User: Here is the target, an SCP2 domain-containing protein from an unclassified Marinomonas: MSNSKQVFDSMVERFDAEEADDMEAVFQFELDDADDYHIAINEGACTLAEGEHDDATVTLSMDLETLKDIMSGELDGMAAFMQGKIKADGDIMLATKLNQIFPQ
And the starting nanobody: QVQLQESGGGLVQAGGSLRLSCAASGHTFNILAMGWFRQAPGKEREFVGAIGVSDGRLSYADSVKDRFTISRDNAKNTVYLEMNNLKPEDTAVYYCAALKDERDSSGKPVLYVYWGQGTQVTVSS
How does it sit?

Reply: Its CDR1 residues Leu32 and Ala33, framework residues Phe37 and Phe47, and CDR3 residues Leu99 and Val113 cover the target helix bearing Met78, Ala79, Phe81, Met82 and Gln83. Binder Pro109 and Leu111 reach target Ile92, while Arg57 and Lys108 form salt bridges with target Asp76 and Asp89, respectively.

All structures and outcomes here are computed predictions, not measurements. Numbering is sequential along each chain. Each round edits the nanobody and is compared with the best design so far, the reference.

User: The first round changes Arg57 to Asn, Ser59 to Trp, Leu99 to Tyr and Pro109 to Trp. Arg57 pairs with target Asp76, Ser59 grazes Asp76 and Ala79, Leu99 contacts Met78, Phe81 and Met82, and Pro109 meets Ile92. Is binding better, or not?

Reply: It's predicted to be far worse. No reliable pose emerges. Losing a salt bridge while adding bulky rings may be too disruptive, but no single edit can be blamed.

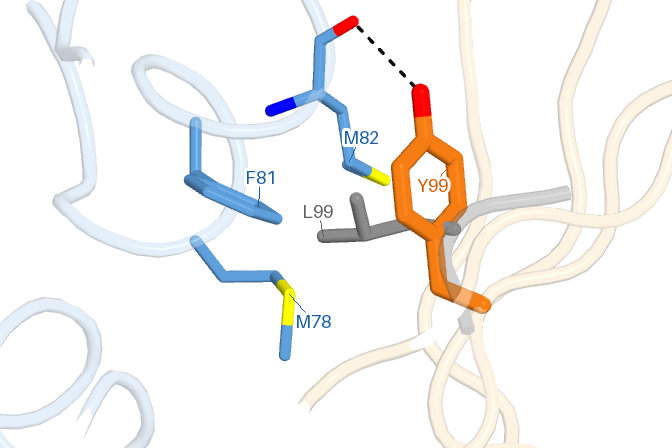
Leu99 to Tyr by target Met78, Phe81 and Met82, with old side chains gray, new ones orange and target residues blue. Here and below, any dashes link polar atoms that lie close in one sampled model; only those that persist from model to model count as bonds in the text.

User: Take Ala33 to Gln and Gly35 to Asp, in CDR1. Ala33 rests on target Met78, and Gly35 brushes Met82. The effect?

Reply: Negative, strongly so in the prediction. The placement becomes uncertain; larger polar groups probably suit these greasy methionines poorly.

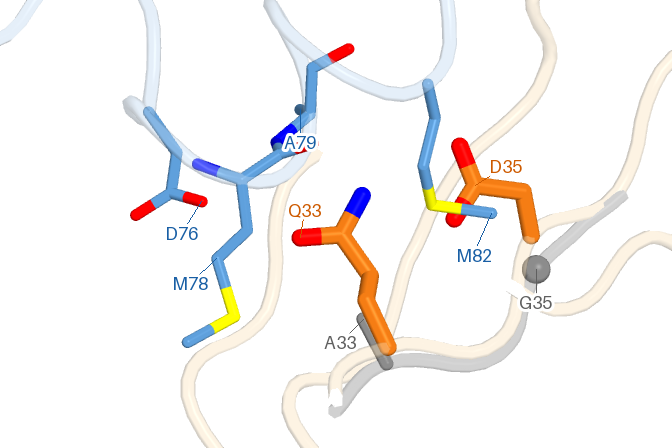
Ala33 to Gln and Gly35 to Asp, overlaid on the earlier pose, by target Asp76, Met78, Ala79 and Met82.

User: Would Leu32 to Val, Leu99 to Tyr, Asp101 to Gly and Val113 to Leu help or hurt? The leucines share target Met78, Asp101 skims Ile92 and Met93, and Val113 touches Met82.

Reply: They're predicted to hurt badly. Val32 hardly reaches Met78, and Tyr99 holds only Phe81 and Met82. Gly101 loses contact, while Leu113 keeps Met82. Uncovering Met78 is a plausible cause.

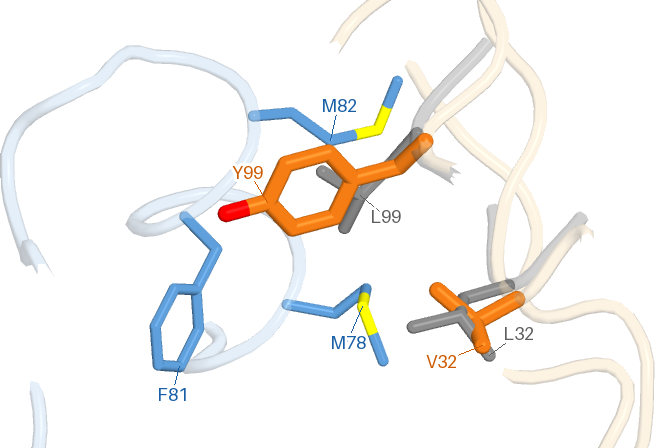
Leu99 to Tyr and Leu32 to Val by target Met78, Phe81 and Met82.

User: How would Leu99 to Trp alone change engagement, given the leucine's place against target Met78, Phe81 and Met82?

Reply: It greatly weakens predicted engagement, leaving no dependable pose. Together with the tyrosine variants, this suggests a space too tight for aromatic rings.

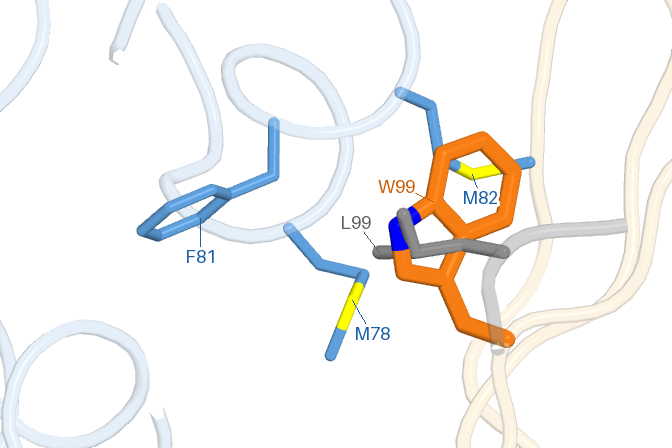
Leu99 to Trp by target Met78, Phe81 and Met82.

User: Do Arg57 to Tyr and Val110 to His sacrifice strength? Arg57 bridges to target Asp76, and Val110 grazes Ile92.

Reply: Yes, predicted strength drops. Tyr57 hydrogen-bonds to Asp76 and touches Met78, and His110 hydrogen-bonds to Asp89, but binder Leu99 loses Met78 and Phe81. The new bonds apparently cannot replace that packing and the charge pair.

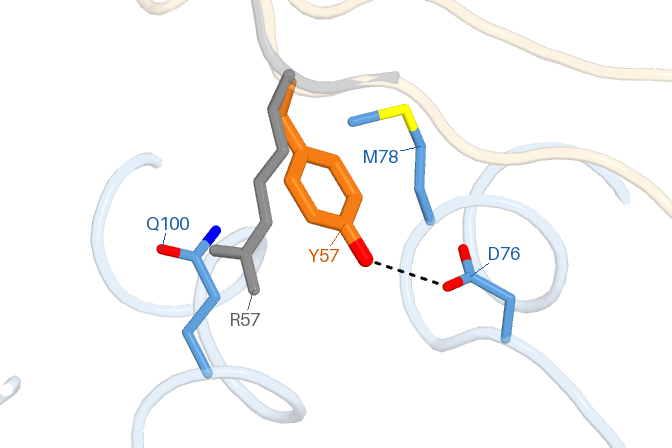
Arg57 to Tyr, with the old binder overlaid on the new pose, by target Asp76, Met78 and Gln100.

User: Now Gly35 to Ser, Ala50 to Ile, Ser59 to Gly and Leu111 to Phe. Gly35 and Ala50 brush target Met82, Ser59 skims Asp76 and Ala79, and Leu111 contacts Phe81 and Ile92. Better, or not?

Reply: Worse, by prediction. Ser35 presses on Met82, Ile50 meets Met78 and Ala79, Gly59 loses touch, and Phe111 adds Met93 and Thr96. Contacts grow overall, so they don't readily explain the decline.

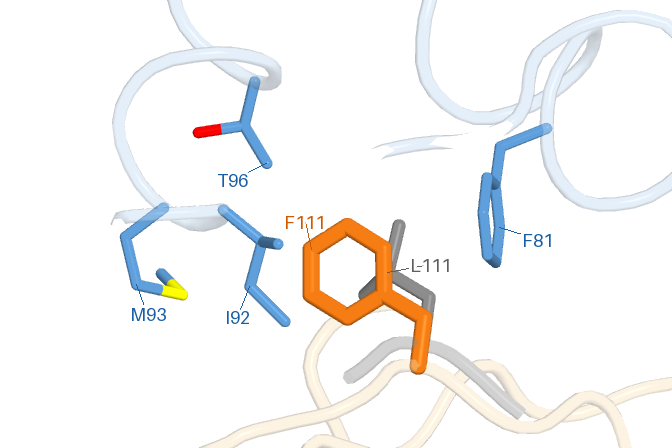
Leu111 to Phe by target Phe81, Ile92, Met93 and Thr96.

User: What's the effect of Asp101 to Ser, in CDR3, where the aspartate lightly touches target Ile92 and Met93?

Reply: Neutral in the prediction, so the reference stays. Ser101 just grazes Met93, suggesting the charge matters little.

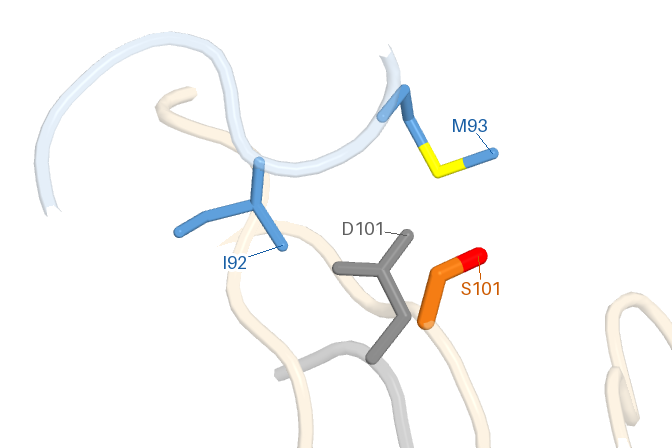
Asp101 to Ser by target Ile92 and Met93.

User: Would Leu111 to Phe alone help or hurt? The leucine lies against target Phe81 and Ile92.

Reply: It's predicted to help, and becomes the reference. Phe111 keeps those partners and adds Met93 and Thr96, while binder Asp101 settles against Met93. The ring likely fills this hydrophobic patch better, and its companion edits probably caused the earlier decline.

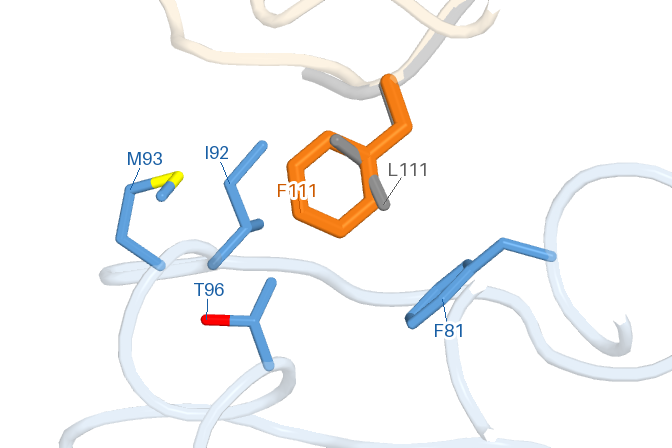
Leu111 to Phe by target Phe81, Ile92, Met93 and Thr96.

User: How would Asp101 to Tyr and Val110 to Ile change engagement? Asp101 now contacts target Met93, and Val110 grazes Ile92.

Reply: They strengthen predicted engagement, and both carry forward. Tyr101 covers Ile92 and Met93, while Ile110 stays peripheral. A ring on nonpolar side chains is the likelier explanation, though neither edit is tested alone.

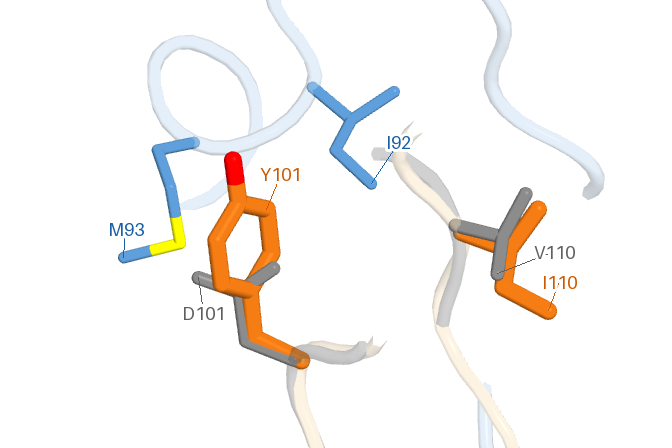
Asp101 to Tyr and Val110 to Ile by target Ile92 and Met93.

User: Do Met34 to Ile and Arg57 to Gly sacrifice strength? Met34 brushes target Met82, and Arg57 pairs with Asp76.

Reply: Yes, a great deal of predicted strength. Ile34 still brushes Met82, but Gly57 has no lasting contact, making the missing salt bridge the main suspect.

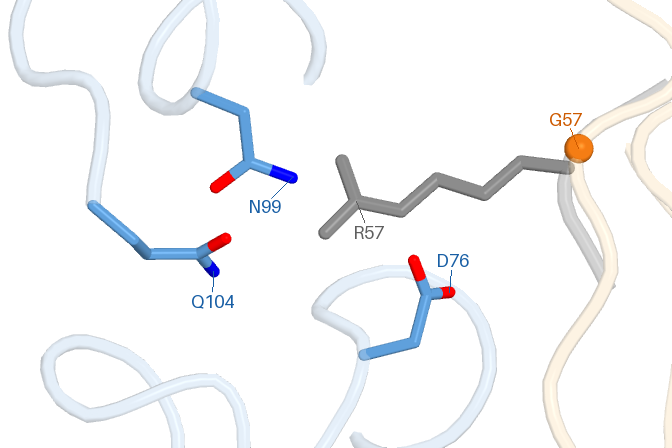
Arg57 to Gly by target Asp76, Asn99 and Gln104.

User: In the reference, Phe111 touches target Phe81, Ala88, Ile92 and Met93. Is binding better after Phe111 to Leu?

Reply: No, it's predicted to be worse. Leucine reaches only Phe81 and Ile92, and binder Ala33 replaces Leu32 against Met78. This again suggests the ring's reach matters.

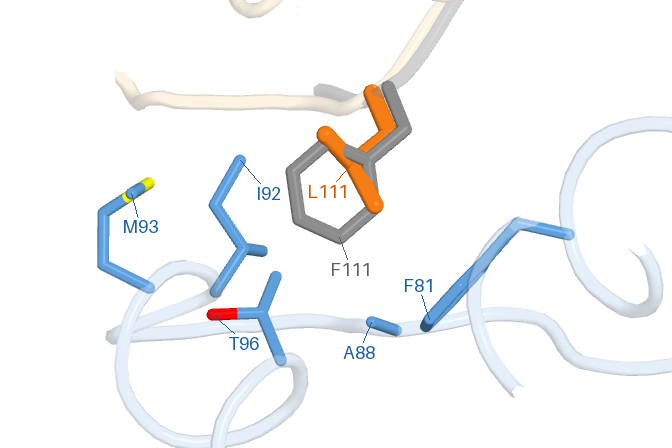
Phe111 to Leu by target Phe81, Ala88, Ile92, Met93 and Thr96.

User: What's the effect of Ala33 to Trp, where the alanine now only skims target Met78 and Met82?

Reply: Sharply negative, as modelled. Trp33 lies against Met78, but the nanobody shifts and its Tyr101 loses Ile92. As with glutamine, there seems to be too little room.

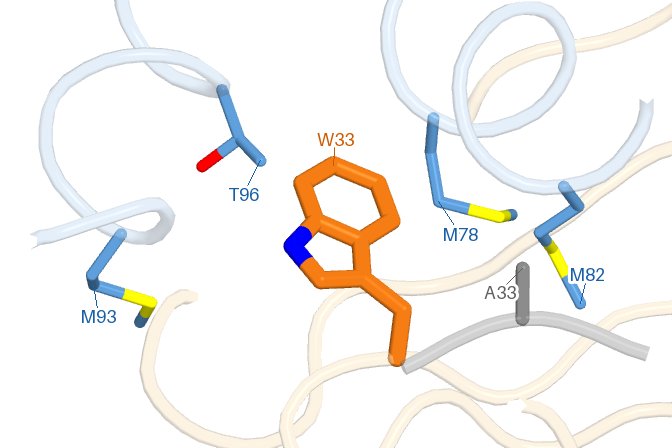
Ala33 to Trp by target Met78, Met82, Met93 and Thr96.

User: Would Gly35 to Thr help or hurt? The glycine just brushes target Met82.

Reply: It's predicted to hurt severely. Thr35 presses on Met82, and binder Phe37, Arg45 and Phe47 gain contacts with Ala79, Gln83 and Asp76, respectively. But Leu32 loses Met78, Phe47 loses Gln83 and Tyr101 loses Ile92. Glycine probably leaves room that Met82 needs.

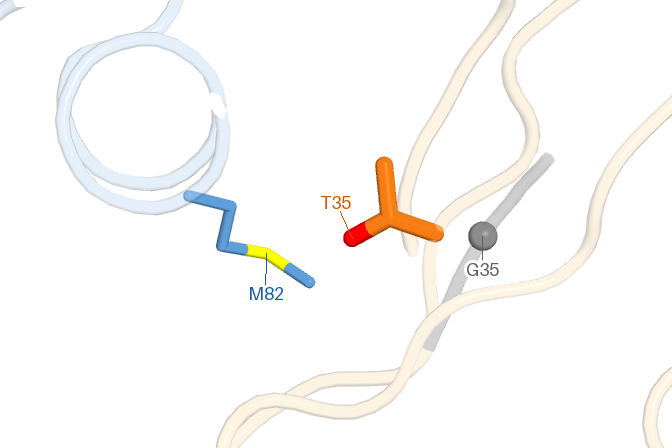
Gly35 to Thr by target Met82.

User: How would Ala97 to Asn and Lys108 to Asn change engagement? In CDR3, Ala97 grazes target Met82 and Lys108 pairs with Asp89.

Reply: They weaken predicted engagement greatly. Asn108 loses the salt bridge, and Asn97 still grazes Met82. Binder Ala50 gains Met82, while Leu32 leaves Met78. The lost charge pair or a polar group beside methionine could be responsible.

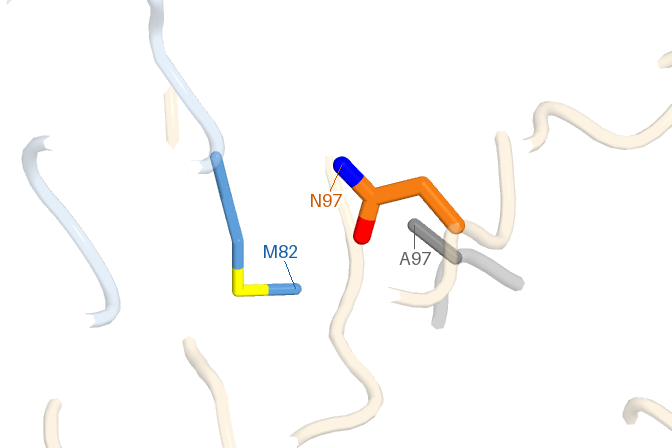
Ala97 to Asn by target Met82.

User: Do Arg57 to Tyr and Pro109 to Arg sacrifice strength? The old residues meet target Asp76 and Ile92, respectively.

Reply: Yes, heavily in the prediction, and no trustworthy pose remains. Beyond removing the salt bridge, replacing proline may loosen CDR3 and put a charge against Ile92.

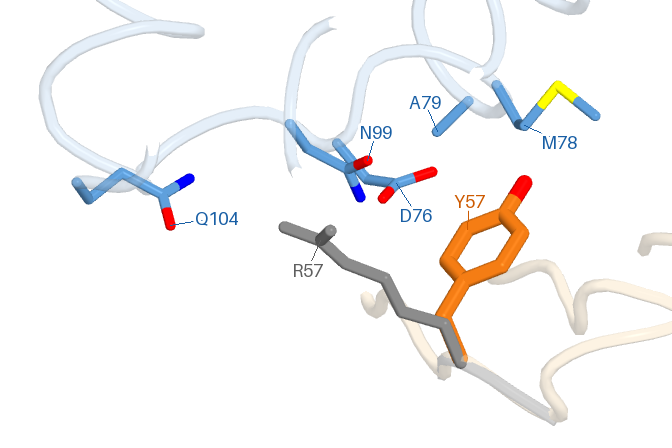
Arg57 to Tyr, overlaid on the earlier pose, by target Asp76, Met78, Ala79, Asn99 and Gln104.

User: Consider Met34 to Thr, Ser59 to Gln, Glu102 to Gln and Tyr112 to Lys. Met34 brushes target Met82, Ser59 skims Asp76 and Ala79, and the others make no lasting contact. Better, or not?

Reply: Better, yes, by prediction, and all are kept. Gln59, in CDR2, hydrogen-bonds to the backbone of target Glu74 and Asp76 and rests against Leu75 and Ala79. The others gain no contacts, so glutamine's reach is the likeliest reason, though it isn't isolated.

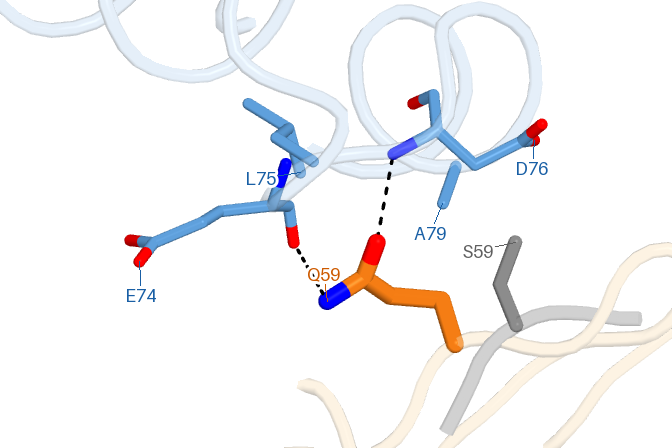
Ser59 to Gln by target Glu74, Leu75, Asp76 and Ala79.

User: Which design is best overall?

Reply: That last one, with a confidently modelled interface and far better predicted binding than the start: QVQLQESGGGLVQAGGSLRLSCAASGHTFNILATGWFRQAPGKEREFVGAIGVSDGRLQYADSVKDRFTISRDNAKNTVYLEMNNLKPEDTAVYYCAALKYQRDSSGKPIFKVYWGQGTQVTVSS

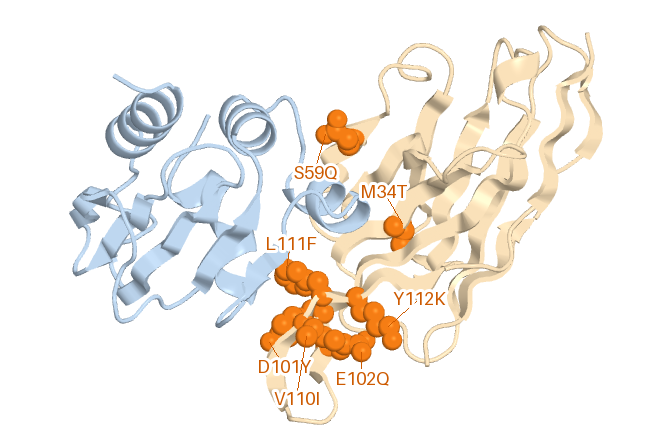
The final complex, with the target pale blue, the binder pale orange and side chains that differ from the start as orange spheres.

User: What does this target want from a binder?

Reply: The predictions favor close nonpolar cover of target Met78, Ala79, Phe81 and Met82 by binder Leu32, Phe37, Phe47 and Leu99, with small Ala33 and Gly35 leaving room. Around target Ile92 and Met93, they favor binder Pro109 and aromatic rings: Phe111 and probably Tyr101.

At the edges, they favor binder Arg57 and Lys108 opposite target Asp76 and Asp89, and probably Gln59 against the loop backbone, though those positions only change alongside others. Avoid rings at binder position 99, larger residues at 33 or 35, and giving up either salt bridge.